Mutating a minibinder against RPRD1B

The target was a segment of Regulation of nuclear pre-mRNA domain-containing protein 1B (RPRD1B), a protein that associates with RNA polymerase II.

Target sequence: MAGFNEDALKKKLDDLNMSQQSIQTVSLWLIHHKKHAHTVVNVWYRELVTASDSRKLTFMYLANDVIQNSKKKEYNREFWELGKFLTTWGVAAG

Starting binder, 72 residues: LSFSYLYYFFKWLFIAGEDVPDDVKLKLLEDNLKELKEYRDKARAAGIPTDGILDAIIKLQESFIENFKANL

Computed backbone of the complex, before any changes:
Amino acid sequence: MAGFNEDALKKKLDDLNMSQQSIQTVSLWLIHHKKHAHTVVNVWYRELVTASDSRKLTFMYLANDVIQNSKKKEYNREFWELGKFLTTWGVAAG
Amino acid sequence: LSFSYLYYFFKWLFIAGEDVPDDVKLKLLEDNLKELKEYRDKARAAGIPTDGILDAIIKLQESFIENFKANL
Repeated sequence: MAGFNEDALKKKLDDLNMSQQSIQTVSLWLIHHKKHAHTVVNVWYRELVTASDSRKLTFMYLANDVIQNSKKKEYNREFWELGKFLTTWGVAAG
Repeated sequence: LSFSYLYYFFKWLFIAGEDVPDDVKLKLLEDNLKELKEYRDKARAAGIPTDGILDAIIKLQESFIENFKANL
């Protein structure tokens, strides 16, 4: 059984593609490790901002799938907190 | 990296994940999409190409809303 760590997450994001199978497979793994949602959302964001435009879109589709399938628990809270931070941080960083 | 379209994407994720009545959720999603399209229109007026990730995000939100409406 593959355990959770940041290196495993980065590898899954590196290998992620736009196929429904790829996105659903990674999404289910993320939901299985939902107690690490804080780390997942932060690593996802760091990888998102450094990614090419096509990769950014792939990562956005992943986040959408996670939110739709997470039943509004750990990931919903973490994405909410990130969105609030980015709204404030984006204005302050400007 | 522009944070403007990311703001609308994260707000959309938040709305989609909220535990609110379907009619409230639909209105919030539609308002968010409208604001994102206004952002796109401003970018186009400024001469910024808009045929990439911004258009794809708009299509994602349009498809989500269409499916959401079909299941009300």

The target's site was helical, with hydrophobic residues such as Trp44, Met60, Phe79 and Trp80 alongside polar Asn64 and Gln68. The binder met it mainly through helices 1 and 3. All structures and binding effects described here were computed, not measured. Each variant was built from, and compared with, the incumbent, the best design up to that point.

In the predictions, F14L appeared neutral for binding. On binder helix 1, leucine rested against the target's Trp80 as phenylalanine had, suggesting that this contact needed no aromatic ring. The starting design remained the incumbent.

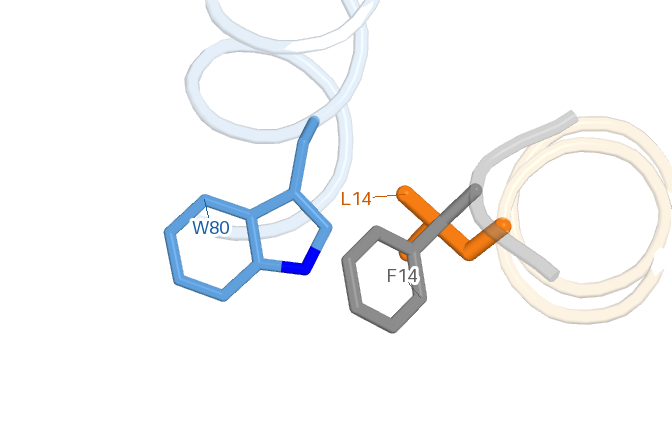
F14L beside target Trp80, with the old side chain in gray, the new one in orange and target residues in blue. Here and below, any dashes link polar atoms that lie close in one sampled model; the text follows the consensus of the predictions, so the two can differ.

According to the model, F9I probably lowered affinity. Phe9, on binder helix 1, had lain against the target's Trp44 and Met60, and the variant could not be placed with confidence. A shorter, branched side chain plausibly made a poor substitute for a flat ring against tryptophan and methionine.

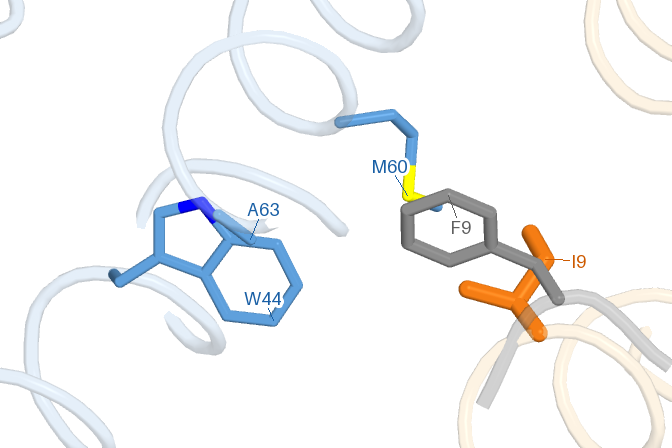
F9I with target Trp44, Met60 and Ala63.

With F3S, F9I, G17P and A56V made together, predicted binding was compromised, and no reliable complex emerged. In the incumbent, loop residue Phe3 had no consistent partner, Gly17 grazed the target's Ile67 and Asn76, and Ala56 met its Leu57. F9I, already unfavorable alone, could have been enough to explain the loss.

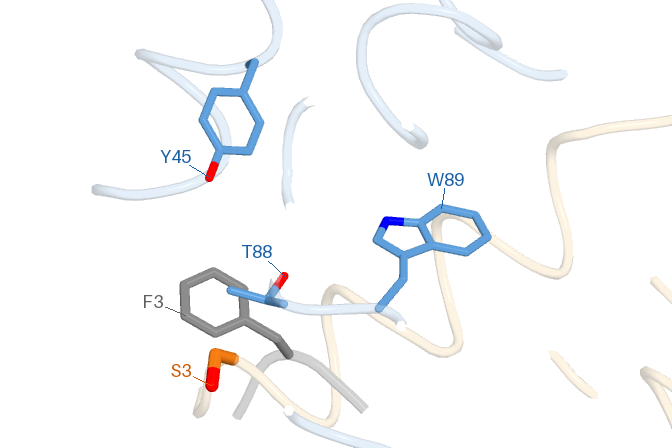
F3S with target Tyr45, Thr88 and Trp89.

The Y7F variant kept its predicted affinity. Removing the hydroxyl turned a glancing contact between binder helix 1 and the target's Thr87 into closer packing, but to no evident advantage, so Tyr7 stayed.

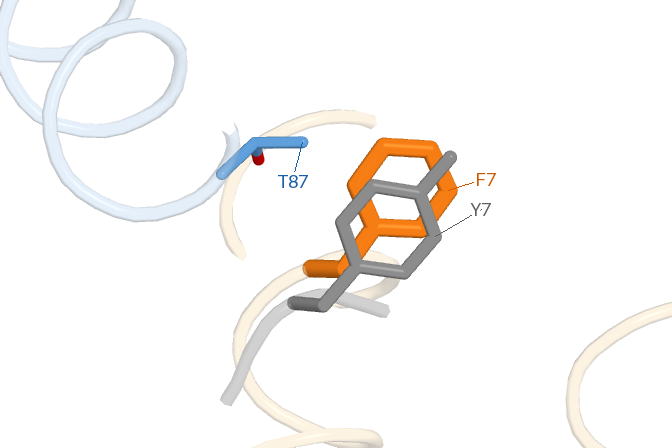
Y7F beside target Thr87.

Against the incumbent, G17E was predicted to bind more weakly. The binder's Gly17, on helix 1, had only brushed the target's Ile67 and Asn76. The variant's position was uncertain, but a long, charged side chain may have been hard to accommodate there.

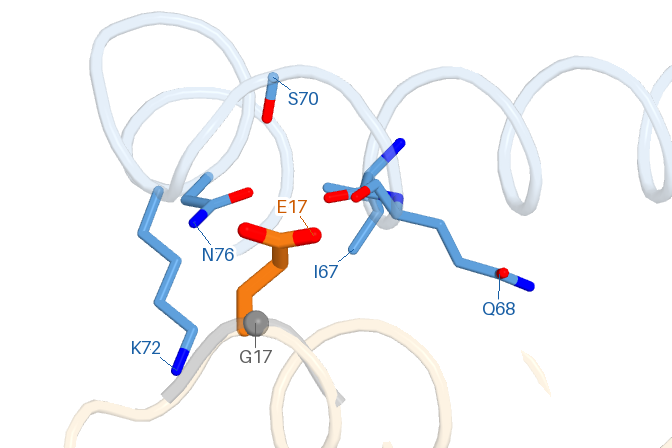
G17E, overlaid on the earlier design's pose, near target Ile67, Gln68 and Asn76.

F9L appeared to compromise modelled binding and left no dependable pose. Like isoleucine, leucine kept binder position 9 hydrophobic but gave up the ring that had met the target's Trp44 and Met60. Together, the two results suggested that shape mattered here as well as hydrophobicity.

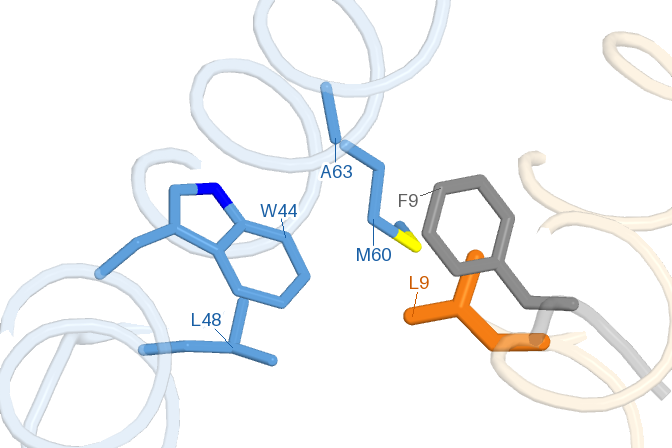
F9L with target Trp44, Leu48, Met60 and Ala63.

Per the model, combining Y5H, F9L, F10Y and F14L probably reduced affinity, and the complex was unresolved. On binder helix 1, Tyr5 had packed against the target's Met60, while Phe10 had occupied a largely nonpolar pocket lined by Trp44, Tyr45, Phe79, Leu82, Gly83 and Leu86. Burying a hydroxyl there could have been costly, but the presence of F9L prevented any separate verdict.

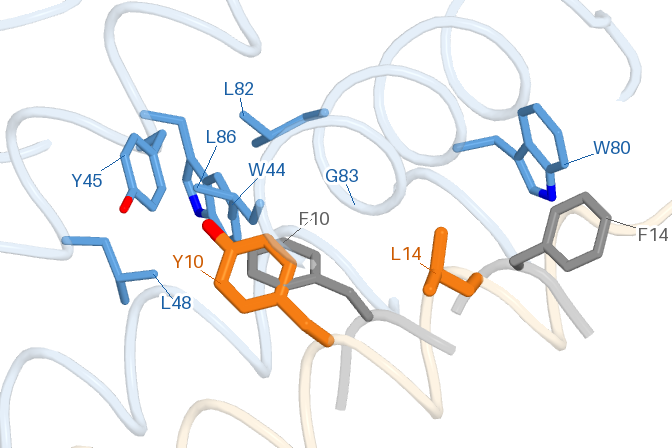
F10Y and F14L with target Trp44, Tyr45, Trp80, Leu82 and Leu86.

When F14A was made, predicted binding improved greatly. The binder's Phe14 had leaned on the target's Trp80, whereas alanine sat against Gly83 and Lys84. Elsewhere, binder Tyr5 gained a hydrogen bond to target Asp53, Leu6 met target Lys56, and Ala16 met target Ile67. Glycine leaves a helix surface open to close approach, so a small methyl group probably let the helices settle together in a way that phenylalanine and leucine had not. This variant became the incumbent.

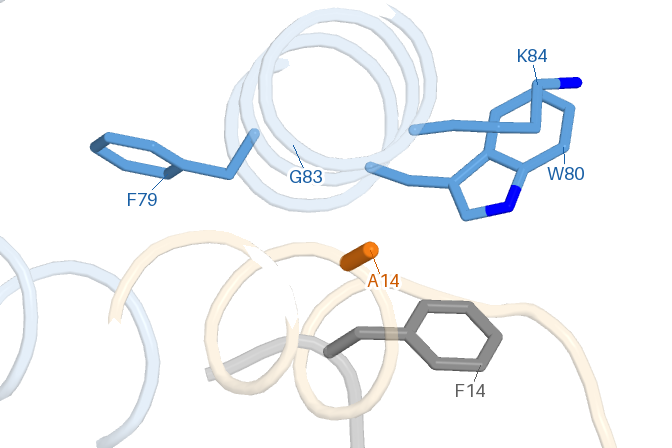
F14A with target Phe79, Trp80, Gly83 and Lys84.

The L60D variant lost much of its predicted affinity and had no trustworthy pose. Leu60, on binder helix 3, had nestled against the target's Met60, Tyr61 and Asn64. Aspartate probably sacrificed that packing while forcing a charge into a sheltered spot with no positive partner.

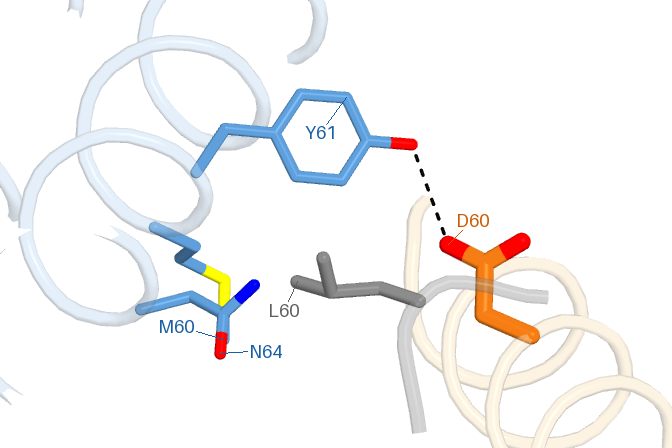
L60D with target Met60, Tyr61 and Asn64.

Relative to the incumbent, F10K, K11Q, A16I and L60I together were computed to bind far more weakly, with no clear placement. Binder Lys11 had merely skimmed the target's Thr87, but Ala16 and Leu60 had both been packed against the target. A lysine in Phe10's pocket of target Trp44, Tyr45 and Leu86 was a likely culprit, though it was not tested alone.

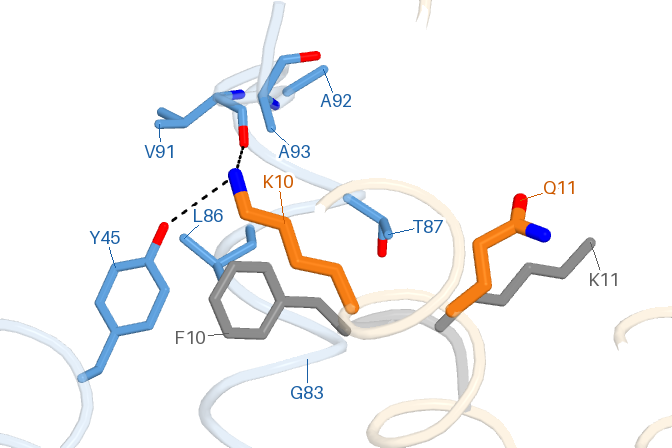
F10K and K11Q with target Tyr45, Gly83, Leu86 and Thr87.

In the calculations, F64L appeared to weaken binding severely. Phe64, on binder helix 3, had covered the target's Ile67 and Gln68, but leucine scarcely reached Asn64, and the binder shifted. Binder Phe10 gained contacts with target Leu82 and Gly83, and Trp12 hydrogen-bonded to target Asn64. However, the binder's Tyr5, Leu6 and Leu13 lost their links to target Asp53, Lys56 and Trp44, respectively. The large ring seemed to help hold the whole binder in place.

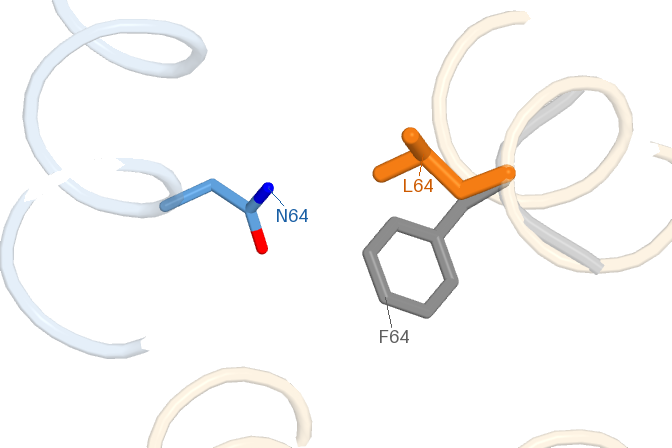
F64L near target Asn64, with the old binder overlaid on the new pose.

The model indicated that F10L, E18I, I53F and L60P probably lowered affinity sharply, and it found no convincing complex. Besides altering the packing residues at binder positions 10 and 60, the set replaced Glu18, a loop residue against the target's Trp80, and Ile53, against its Asp53. Proline may also have disrupted helix 3, but the causes could not be separated.

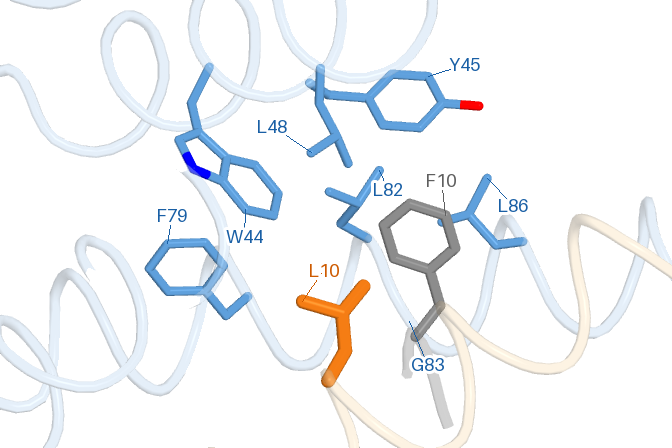
F10L with target Trp44, Tyr45, Phe79 and Leu86.

Once F9M, L13N, A14D and N67T were introduced, predicted binding suffered badly and the pose became uncertain. The binder lost its ring at position 9, and polar groups replaced Leu13, which had packed against the target's Trp44 and Phe79, and Ala14. Binder Asn67, which had hydrogen-bonded to target Gln68, was also gone. Any of these could have contributed.

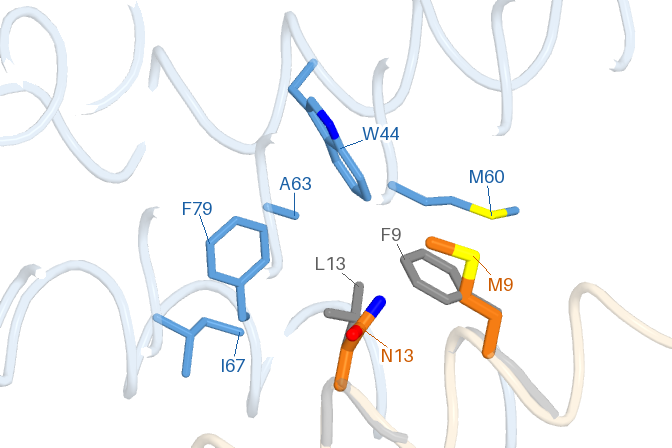
L13N and F9M, overlaid on the earlier design's pose, with target Trp44, Met60 and Phe79.

The variant with L6H, F9Y, F10W and D19P roughly kept its predicted affinity. Binder Tyr9 preserved the packing on target Trp44 and Met60, Trp10 extended the pocket contacts to Leu48, and Pro19 newly reached Trp80. Binder Phe64 added a contact with target Asn64 and a backbone hydrogen bond to Gln68. However, His6 only grazed target Lys56, and Tyr5 lost its hydrogen bond. Gains and losses may have cancelled, and the incumbent stayed.

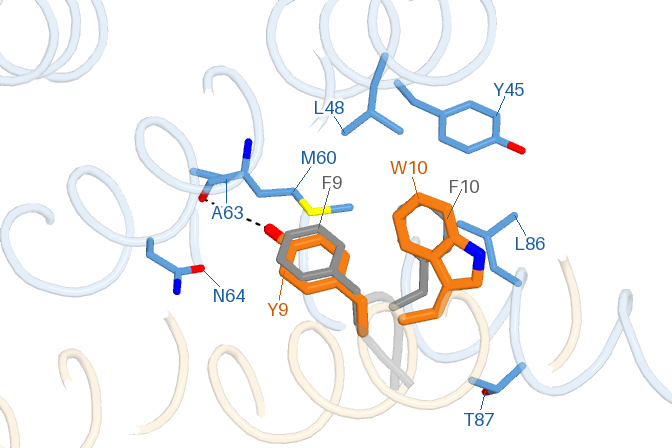
F10W and F9Y with target Tyr45, Leu48, Met60 and Leu86.

Compared with the incumbent, Y7R, L13M, A14T and L60F gave much weaker predicted binding and no credible pose. Binder Tyr7 had lain against the target's Thr87 and Val91, and the other mutations also replaced packed side chains. Threonine may have crowded target Gly83, or phenylalanine the space by Tyr61, but neither was isolated.

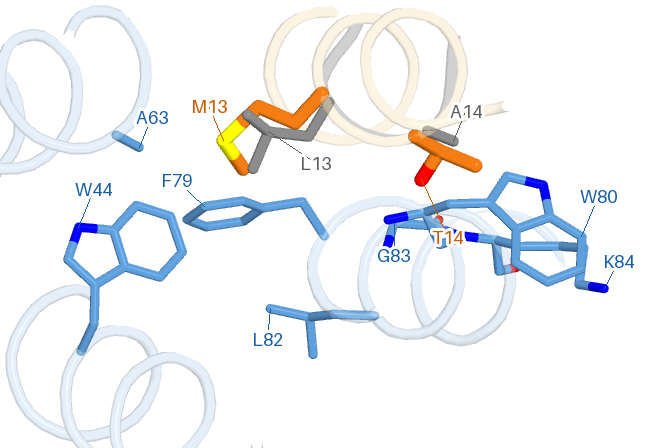
L13M and A14T, overlaid on the earlier design's pose, with target Trp44, Phe79, Gly83 and Lys84.

Together, A14F, G17S, Y39Q and I53L appeared to damage computed binding heavily. The restored binder Phe14 touched the target's Trp80, Gly83 and Lys84, Ser17 met Asn76, Phe79 and Trp80, and Leu53 added Leu57. Gln39, on binder helix 2, stayed clear of the target. Yet Tyr5 and Leu6 lost contacts gained with F14A, and Leu13 left target Phe79. Extra local contact may have come at the expense of the overall fit.

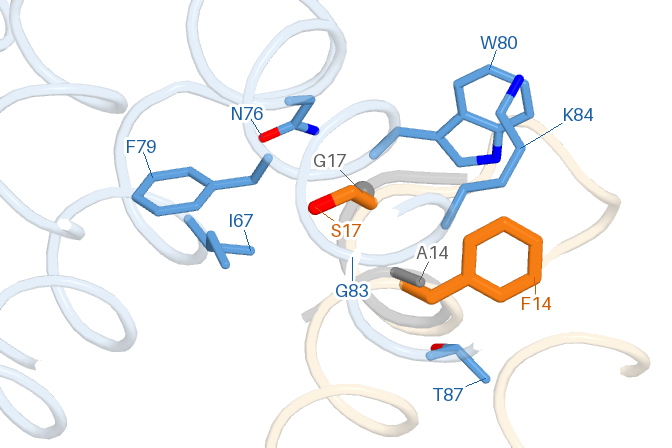
A14F and G17S with target Asn76, Phe79, Trp80, Gly83 and Lys84.

By the model's estimate, Y5F, A16K, L60Q and F64A probably cut affinity steeply, leaving the placement in doubt. Binder position 5 lost the hydroxyl available to target Asp53, and position 16 brought a charge toward target Ile67. On helix 3, Leu60 turned polar and Phe64 lost its ring, echoing earlier losses at both positions without isolating either.

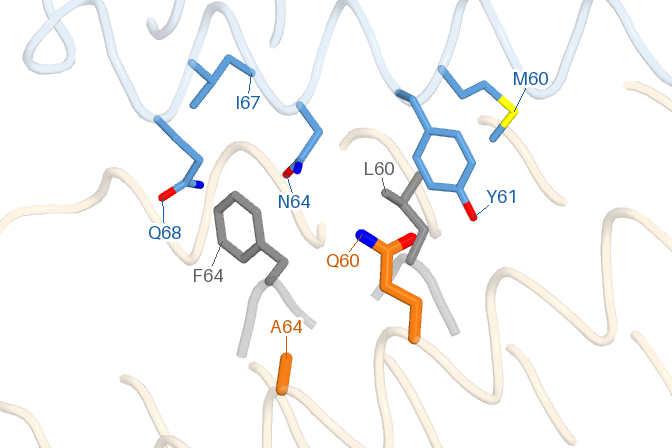
L60Q and F64A with target Met60, Tyr61, Asn64, Ile67 and Gln68.

With F3S, K11R, I57V and L60M in place, predicted binding improved. Binder Ser3 remained away from the target, Arg11 still only skimmed its Thr87, and Val57 touched its Met60 less than isoleucine had. The binder's new Met60 retained leucine's contacts with target Met60, Tyr61 and Asn64, while binder Trp12 gained packing on Asn64 and Ile67. Flexible methionine may have eased the fit, but no single mutation could be credited. All four entered the new incumbent.

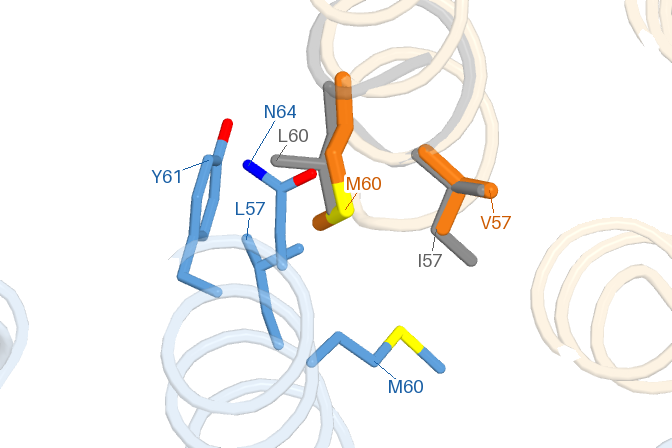
L60M and I57V with target Leu57, Met60, Tyr61 and Asn64.

The variant carrying Y7H, F9Y, A14D and E18R lost predicted affinity. Binder Tyr9 added a hydrogen bond to the backbone of target Met60, Asp14 formed one to Trp80, and Arg18 kept glutamate's contact with Trp80. Binder Phe64 and Asn67 gained interactions with target Gln68. Meanwhile, His7 loosened from target Thr87, and Phe10 traded Trp44 for Leu48. The new hydrogen bonds may not have repaid the cost of taking polar groups out of water, though the contacts did not settle the cause. The incumbent stood.

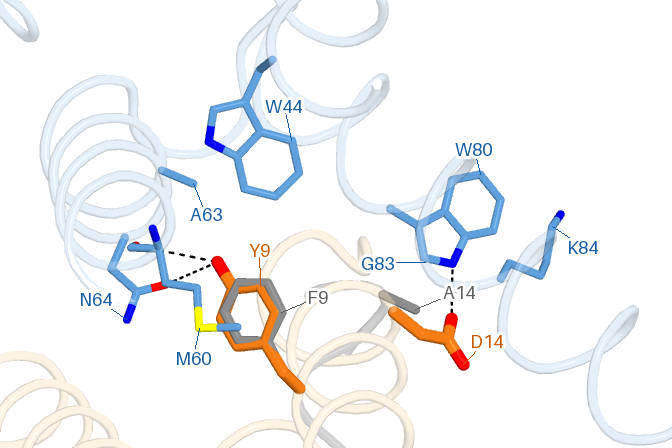
A14D and F9Y with target Trp44, Met60, Trp80, Gly83 and Lys84.

The best design overall carried F3S, K11R, F14A, I57V and L60M. It had a confidently modelled interface and was predicted to bind far better than the starting design.

Final binder: LSSSYLYYFFRWLAIAGEDVPDDVKLKLLEDNLKELKEYRDKARAAGIPTDGILDAVIKMQESFIENFKANL

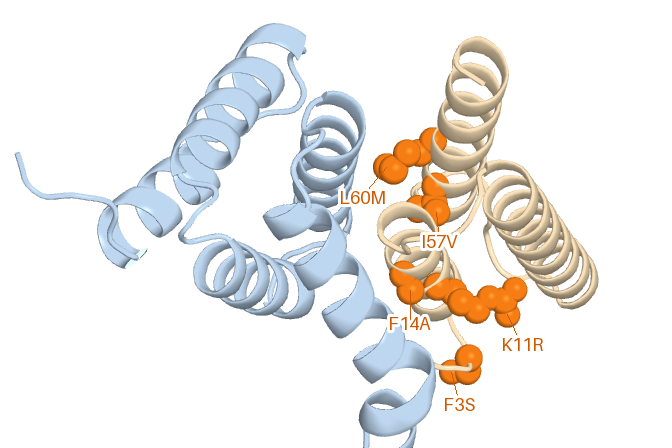
The final complex, with the target in pale blue, the binder in pale orange and side chains that differ from the start as orange spheres.

The predictions favored a binder whose helix 1 lay close against the target, with a small alanine at position 14 facing target Gly83 and Lys84. They favored an aromatic ring at position 9 against target Trp44 and Met60, and another at position 10 in the pocket of Trp44, Tyr45 and Leu86. Binder Leu13 and Trp12 extended this packing toward target Phe79 and Ile67, although their roles were never isolated. On helix 3, the predictions favored methionine or leucine at position 60, against target Met60, Tyr61 and Asn64, and phenylalanine at position 64, over Ile67 and Gln68.

The clearest things to avoid were isoleucine or leucine at binder position 9, bulk at 14, acidic residues at 17 and 60, and a smaller side chain at 64. Added contacts or hydrogen bonds did not by themselves improve predicted binding, which seemed to depend more on how well both helices sat on the target.